Side-chain substitutions in a minibinder directed at a Butyrivibrio XRE-family regulator

A protein surface that mixes hydrophobic side chains, acidic groups and exposed backbone poses a problem of placement: a binder must cover the first without leaving the others buried and unpaired. Such a site was presented by the target studied here, an XRE-family helix-turn-helix domain from a DNA-binding transcriptional regulator of an unclassified Butyrivibrio. All structures were modelled, and every effect on binding is a prediction drawn from them, not a measurement.

Target sequence: MKIDYVEVGKRIREFREKLDLTQEDLAFAIGTSAAYVSEMERAVKKPSLEKLYEMGEVLGVTVNDFIYPAAINDSIIAGLKSGLLKRISRYTLDEQSILLDNLDSIVNIVSTK

Starting binder sequence: SFPEFAVEISYAQWLQAQTEFLQLKARVRSGEATEEEREEFRRAKREMRRFLRQYVRDKRLARAAQ

Modelled complex:
């Protein structure tokens, strides 16, 4: 029902750290202070939609990646399923069975590594 | 206008620099990286930060031209 701003703040920090950017680097890029970035990451302040959009541009992600962080893997998996279904439909039923039998191996490798 | 065009170019450069940095970071973190690859990673990090600053500068100039 409500946006979980603790999770939003964690996602801001995670995406920022993935690029080895400091809070000051991100603040510079979106025209604010390092203190403000720290407060958003700790959920002391709620970022506006415009600030989330600006951070998304800098961090190479979308606003949805901040708001639905629990579904980041789910949205990636959903995208893979849609793309796989389109690609699989081009193969024979026997080929489809082989491809489907191997999906669990791929998912297991990603999940354990 | 030229400022808006410059932003489009520097943003594309910034995204490409992110991609190169992330690829090298993944290789270094795997523990399989050679010393040459670690040096390349450090260079890619400096270049990524340079492209970020250029993108921010171009974005600010484009906003000021409105």
């Amino acid at each position: 029902m409500k946006i979980d701003y603790v999770e939003v703040g964690k996602r801001i920090r995670e995406f920022r750290e993935k690029l080895d950017l400091t809070q000051e680097d991100l603040a510079f890029a979106i025209g604010t202070s390092a203190a403000y970035v720290s407060e958003m990451e700790r959920a002391v302040k709620k970022p506006s939609l415009e600030k989330l959009y600006e951070m998304g541009e800098v961090l190479g992600v979308t606003v949805n990646d901040f708001i639905y962080p629990a579904a980041i893997n789910d949205s990636i998996i959903a995208g893979l399923k849609s793309g796989l279904l389109k690609r699989i439909s081009r193969y024979t039923l026997d080929e489809q069975s082989i491809l489907l039998d191997n999906l669990d191996s791929i998912v297991n490798i990603v999940s354990t590594k | 206008s030229f400022p808006e065009f410059a932003v489009e170019i520097s943003y594309a450069q910034w995204l490409q620099a992110q991609t190169e940095f992330l690829q090298l970071k993944a290789r270094v973190r795997s523990g399989e990286a050679t010393e040459e690859e670690r040096e390349e990673f450090r260079r890619a990090k400096r270049e990524m930060r340079r492209f970020l600053r250029q993108y921010v500068r171009d974005k600010r100039l484009a906003r000021a031209a409105q």

The 66-residue binder met the target with two helices. On the first, Tyr11, Trp14, Gln18 and Lys25 formed hydrogen bonds to the target backbone, while Phe21 and Leu22 lay against target Leu19. The second extended from target Asp20 and Asp25 to Phe28 and Ala29. Each mutant was made from, and compared with, the best design so far, termed the reference.

When Leu15 to Met was applied to the binder, predicted binding stayed flat. Leu15, on the first helix, had only grazed target Gly60, and methionine packed against it. Glycine offers little surface to bury, which may explain why the closer contact brought no advantage. The substitution was not retained.

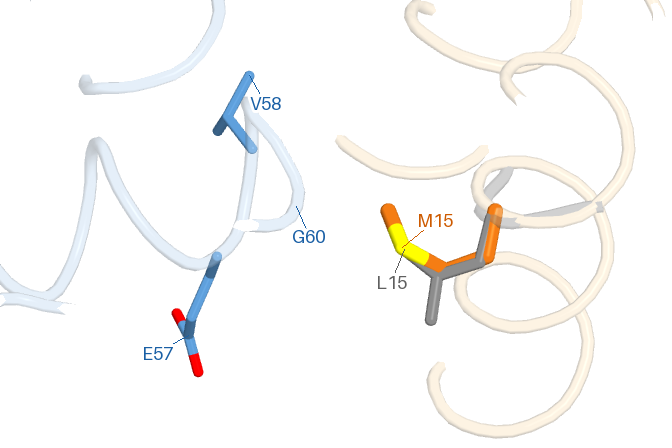
Leu15 to Met beside target Glu57, Val58 and Gly60, with the old side chain in gray, the new one in orange and target residues in blue. These views use one predicted model apiece and draw its polar contacts as dashes; the text counts only contacts that most of the models share.

The modelled interface after Arg53 to Lys, on the second helix, was plausibly as stable as before. Both side chains merely brushed target Phe28. Exchanging one long cation for another at so marginal a contact apparently mattered little, and the reference was unchanged.

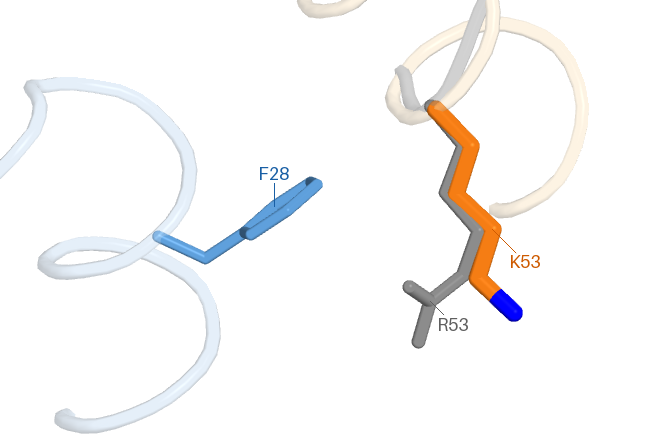
Arg53 to Lys beside target Phe28.

With Gln18 to Glu, predicted binding became far worse. Gln18 had packed on target Leu19 and hydrogen-bonded to the backbone of Val58. In the shifted pose, glutamate made only glancing contact with target Leu80, Val107 and Ser111, and binder Lys59 lost its backbone bond to Ala29. A carboxylate cannot donate a hydrogen bond as an amide does and is costly to bury, which probably accounted for the rejection of this mutant.

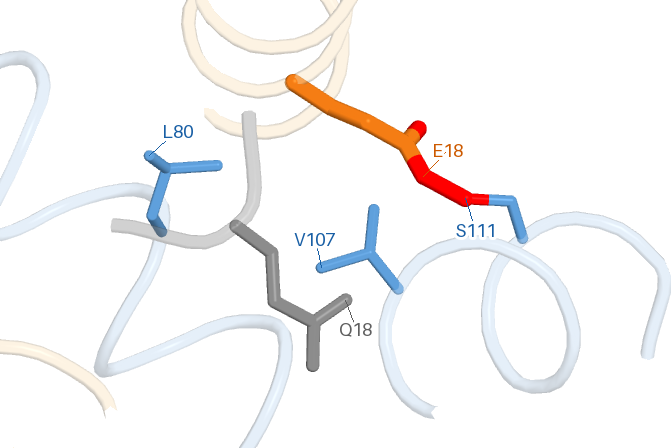
Gln18 to Glu with target Leu80, Val107 and Ser111.

For Leu52 to Met, the computed verdict on binding was neutral. Leu52, on the second helix, had lain at the edge of contact with target Leu21, Ala29 and Val58. Methionine packed on Leu21 and Asp25, and binder Arg53 settled against Phe28. The position seemed to accept another hydrophobic chain of similar size without rewarding it, so leucine stayed.

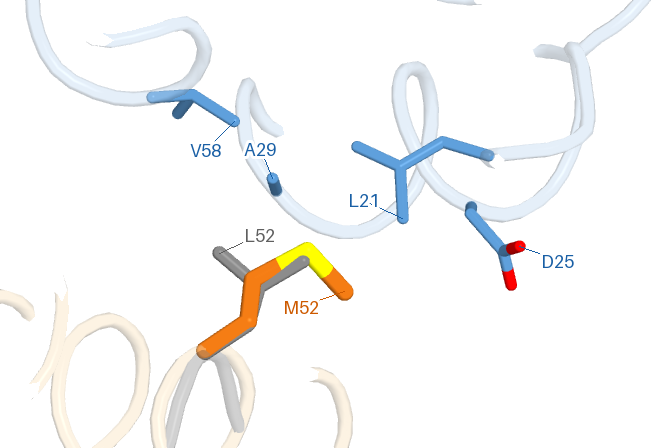
Leu52 to Met among target Leu21, Asp25, Ala29 and Val58.

Given Tyr11 to Glu, the mutant was expected to fall far short of the reference in binding. The tyrosine had rested on target Glu57 and bonded to its backbone, whereas glutamate found no stable partner. Binder Arg49, Arg53 and Arg57 gained packing around target Asp25 and Phe28, but Lys45, Met48 and Lys59 each lost a contact. Replacing a ring and its hydroxyl donor with a negative charge near an acidic residue was the likely cause, and tyrosine was kept.

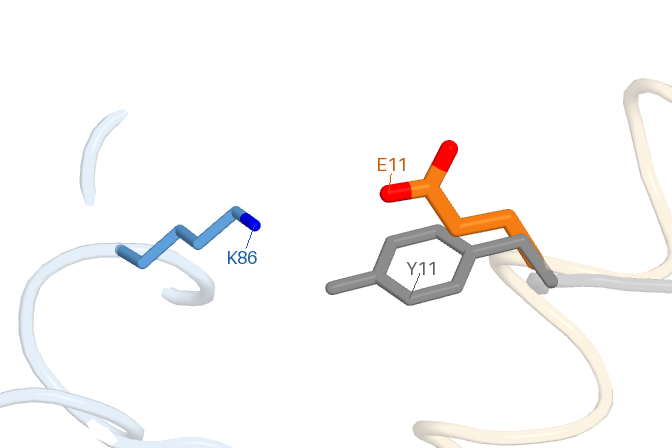
Tyr11 to Glu with target Lys86.

When Leu52 to Glu was introduced, predicted binding dropped steeply, and the complex could not be modelled with confidence. Although leucine had made only light contacts, its target neighbours Leu21, Ala29 and Val58 were all nonpolar, and Asp25 lay close by. Set beside the tolerated methionine, this discarded mutant suggested that the position needed hydrophobic character more than tight packing.

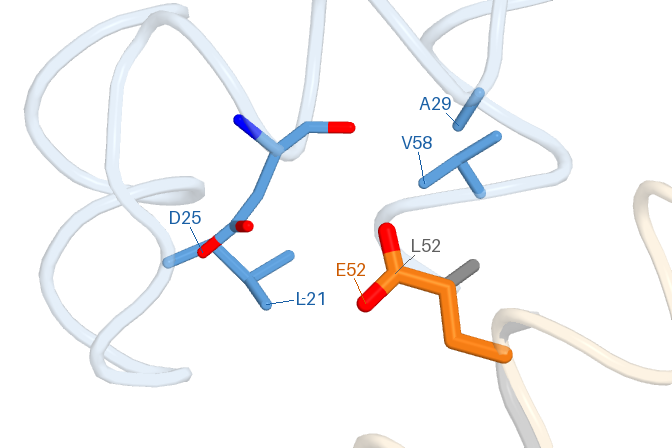
Leu52 to Glu among target Leu21, Asp25, Ala29 and Val58.

The modelled interface after Gln18 to Arg was plausibly less stable. Arginine still packed on target Leu19 and also reached Leu59 and Gly60, but its backbone bond went to Leu59 instead of Val58. Binder Leu52 gained packing on Val58, and binder Lys59 traded its bond to Ala29 for a salt bridge with Glu57. The added contacts did not displace the reference. Together with the glutamate result, this implied that a neutral amide suited the position better than either charge.

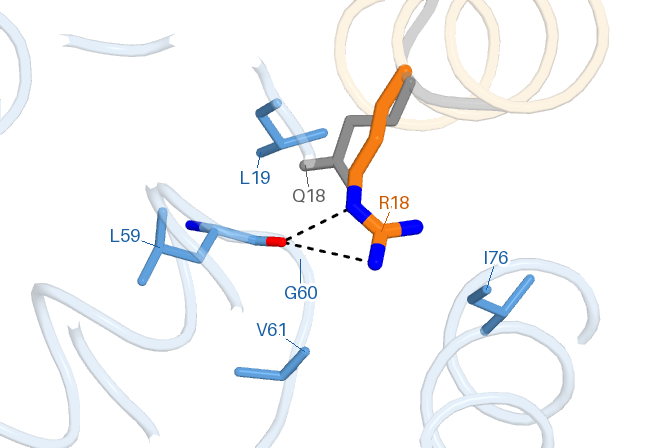
Gln18 to Arg with target Leu19, Leu59, Gly60, Val61 and Ile76.

When it came to Trp14 to Val, Met48 to Trp and Val56 to Asp together, predicted binding became much worse, and no reliable pose emerged. Trp14 had packed on target Val58 and bonded to its backbone, Met48 had covered Leu19, and Val56 had lain on Phe28 and Ala29. A lost donor, added bulk and a charge on a nonpolar patch were all possible causes, but they could not be separated. None of the substitutions was kept.

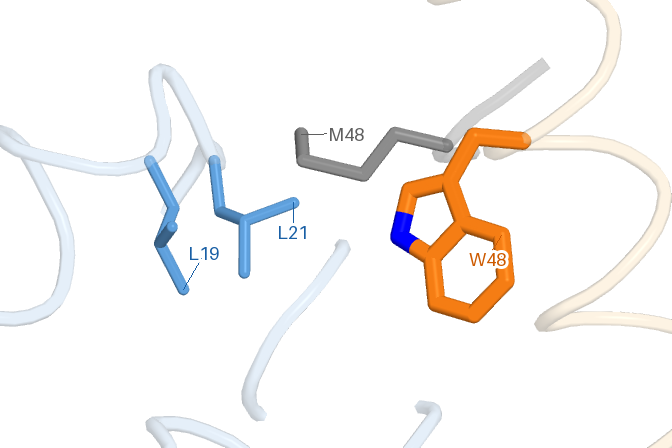
Met48 to Trp beside target Leu19 and Leu21.

For the combination of Leu15 to Met, Arg49 to Glu and Leu52 to Ala, the computed verdict was strongly unfavorable, with no dependable placement of the binder. Methionine at position 15 had been harmless alone, so suspicion fell on the other two. Glutamate put a like charge where Arg49 had paired with target Asp25, and alanine removed most of the side chain facing Leu21, Ala29 and Val58. Either or both could have been responsible, and the reference stood.

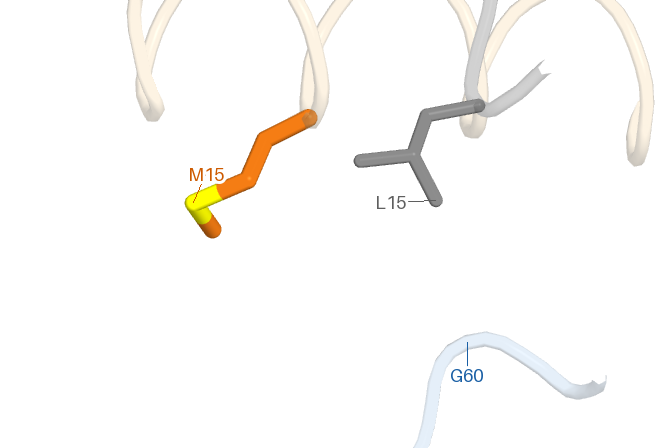
Leu15 to Met beside target Gly60.

Given Phe21 to Arg, Tyr55 to Glu and Arg63 to Glu, the mutant was expected to bind far less well than the reference. Its position on the target was uncertain. Phe21 had packed on target Leu19 and Asp20, Tyr55 had skimmed Glu57, and Arg63 had formed a salt bridge with Glu54. Removing an aromatic cover while placing acids near acids was plausibly damaging, though no single substitution could be blamed. The set was abandoned.

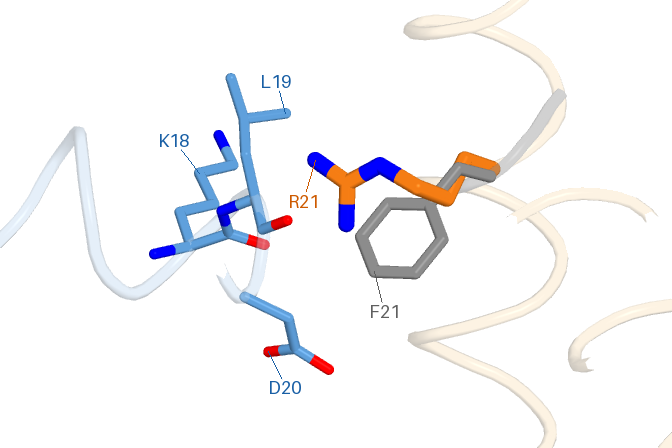
Phe21 to Arg beside target Lys18, Leu19 and Asp20.

When Leu15 to Phe was applied, predicted binding fell sharply. Like methionine before it, phenylalanine packed on target Gly60, which leucine had scarcely reached, but this time the binder shifted. The contact itself did not explain the loss. A rigid ring may have been harder to accommodate than a flexible aliphatic chain, and it was not carried forward.

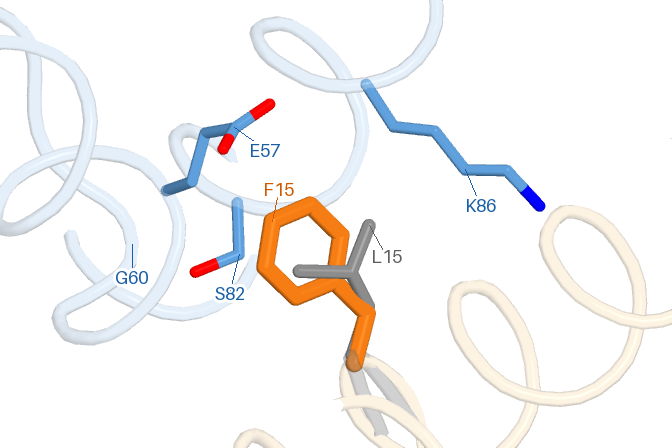
Leu15 to Phe with target Glu57, Gly60, Ser82 and Lys86.

The modelled interface after Trp14 to Tyr was plausibly more stable. Tyrosine preserved both the packing on target Val58 and the hydrogen bond to its backbone. The pose shifted, however, so that the backbone of binder Glu4 bonded to target Tyr91 and Phe5 packed on Glu95 and Ile98. The smaller aromatic donor may have let the first helix seat differently while performing the same local role. This mutant became the reference.

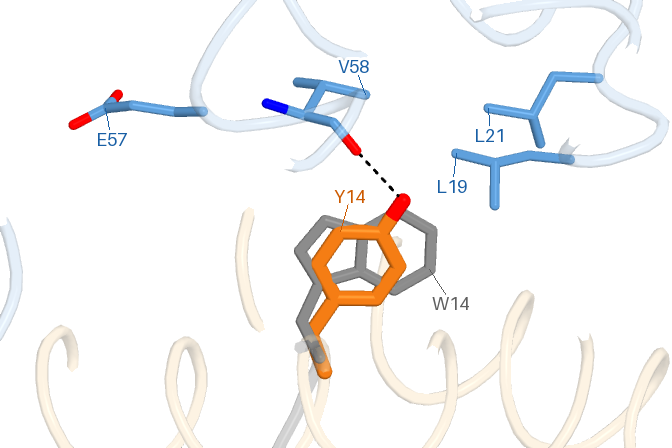
Trp14 to Tyr with target Leu19, Leu21, Glu57 and Val58.

With Leu15 to Met, Arg49 to Lys and Tyr55 to Trp made together, predicted binding got better. Leu15 had packed on target Leu80 in the new reference, whereas methionine packed on Leu84. Lys49 kept the salt bridge to Asp25 and added packing on Leu21 and a bond to the backbone of Asp20. Trp55 exchanged the tyrosine's hydrogen bond to Glu57 for packing on Glu57 and Val58.

Broader coverage of the central nonpolar surface may have outweighed the accompanying loss of contacts from binder Glu4, Phe5 and Glu8 to target Tyr91, Ile98 and Arg87, respectively. No substitution could be credited individually, since methionine had been tried alone only in the starting design, where it was neutral. All three passed into the reference.

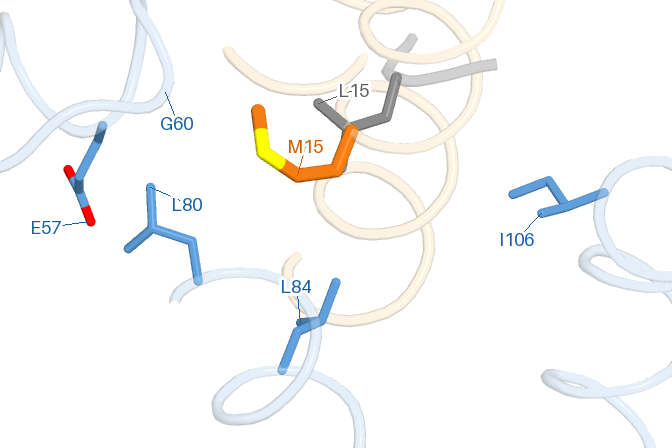
Leu15 to Met with target Glu57, Gly60, Leu80, Leu84 and Ile106.

For Lys59 to Pro, the computed verdict on binding was markedly unfavorable. Lysine had been only loosely associated with target Ala29 and Glu57, and proline made no lasting contact. The pose moved, and although binder Leu52 gained packing on Val58, Arg60 lost both its packing and its backbone bond at Phe28. Proline lacks the amide hydrogen needed within a helix, so it probably distorted the segment carrying Arg60. Lysine was retained.

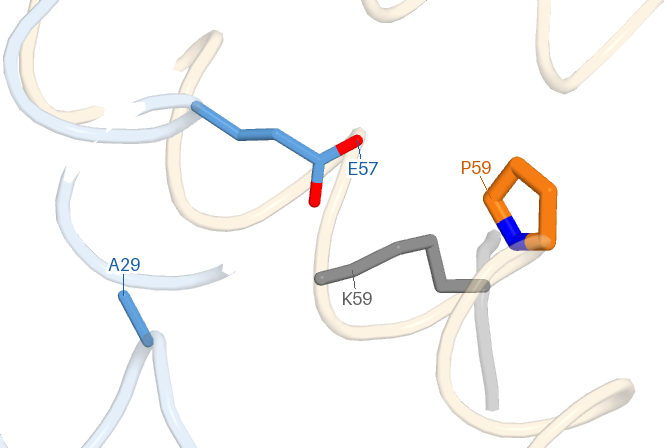
Lys59 to Pro beside target Ala29 and Glu57.

Given Pro3 to Leu, Glu37 to Asp and Val56 to Ala, the mutant was expected to roughly equal the reference in binding. Positions 3 and 37 made no sustained contact with the target before or after. Alanine still packed on target Phe28 and Ala29, while binder Lys49 gained packing on Asp25 and Lys59 bonded to the backbone of Ala29. A smaller nonpolar residue thus appeared adequate at position 56 in this combination, which was not adopted.

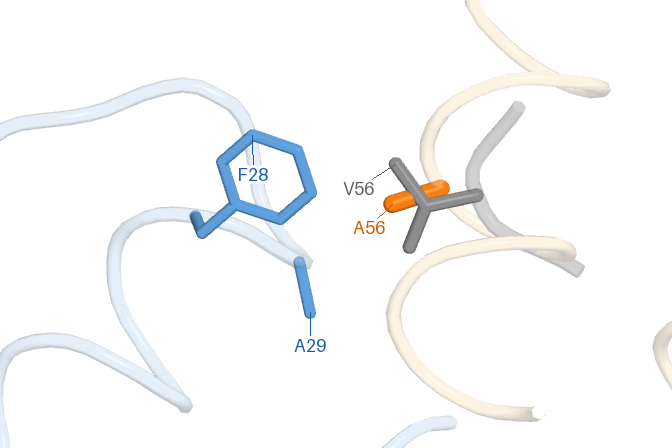
Val56 to Ala beside target Phe28 and Ala29.

When Phe5 to Leu was introduced, predicted binding stayed about level, although the pose shifted. By this stage Phe5 made only slight contact with target Leu99, and leucine had no consistent partner. This side chain near the amino terminus seemed to contribute little, and the reference remained.

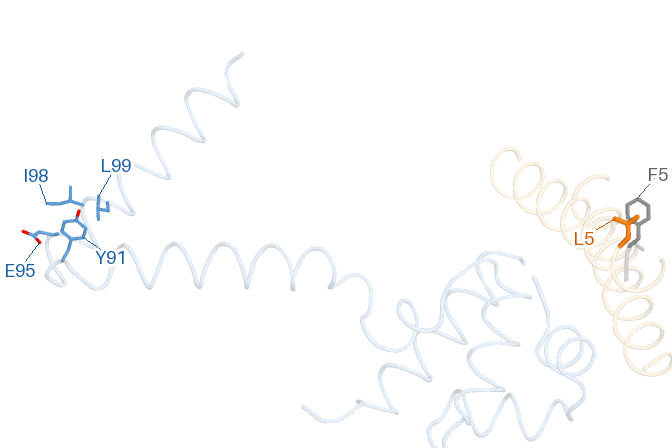
Phe5 to Leu with target Tyr91, Glu95, Ile98 and Leu99.

The modelled interface after Gln18 to Thr, Glu20 to Met and Leu22 to Trp was plausibly less stable. Threonine packed on target Leu19 and Leu80 but lacked the bond to the Val58 backbone. Trp22 kept contact with Lys18 and gave up Leu19 for Asn73, Ile76 and Ile77, while binder position 20 stayed away from the target. The missing bond fitted the earlier results at position 18, but the bulkier tryptophan could also have contributed. These substitutions were set aside.

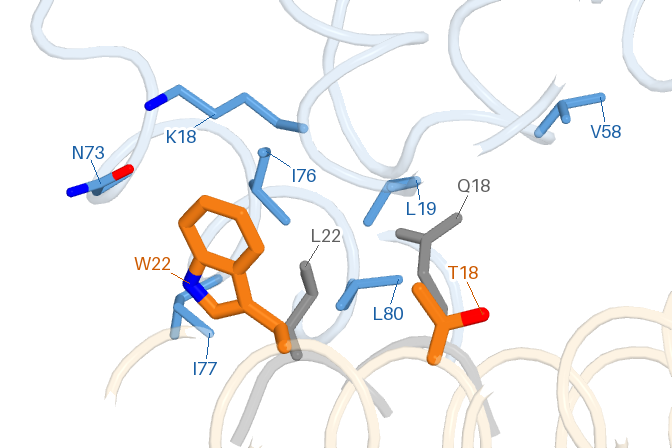
Leu22 to Trp and Gln18 to Thr with target Lys18, Leu19, Val58, Asn73, Ile76, Ile77 and Leu80.

The best design overall therefore carried Trp14 to Tyr, Leu15 to Met, Arg49 to Lys and Tyr55 to Trp. It was predicted to bind better than the starting design, through a confidently modelled interface.

Final binder sequence: SFPEFAVEISYAQYMQAQTEFLQLKARVRSGEATEEEREEFRRAKREMKRFLRQWVRDKRLARAAQ

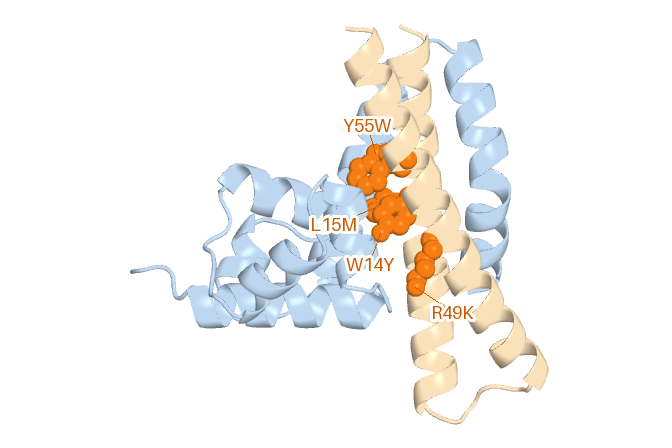
The final complex, with the target in pale blue, the binder in pale orange and side chains that differ from the start as orange spheres.

Taken together, the predictions favored neutral hydrogen-bond donors facing the backbone of target Glu57 and Val58: tyrosine at binder positions 11 and 14, and glutamine at 18. Around these lay nonpolar packing, with Phe21, Leu22 and Met48 on target Leu19, a leucine-sized residue at 52 on Leu21, and a small one at 56 on Phe28 and Ala29. The favored combination also included a flexible methionine at 15 and tryptophan at 55. Binder cations completed the interface, with Lys25 and Lys45 at target Asp20, Lys49 at Asp25 and Arg60 against Phe28, although most of these were not tested directly.

The predictions disfavored glutamate at positions 11, 18 and 52, arginine at 18, phenylalanine at 15 and proline at 59, and, less conclusively, acids facing the target's own carboxylates. They favored preserving the backbone hydrogen bonds and the hydrophobic cover over simply adding contacts.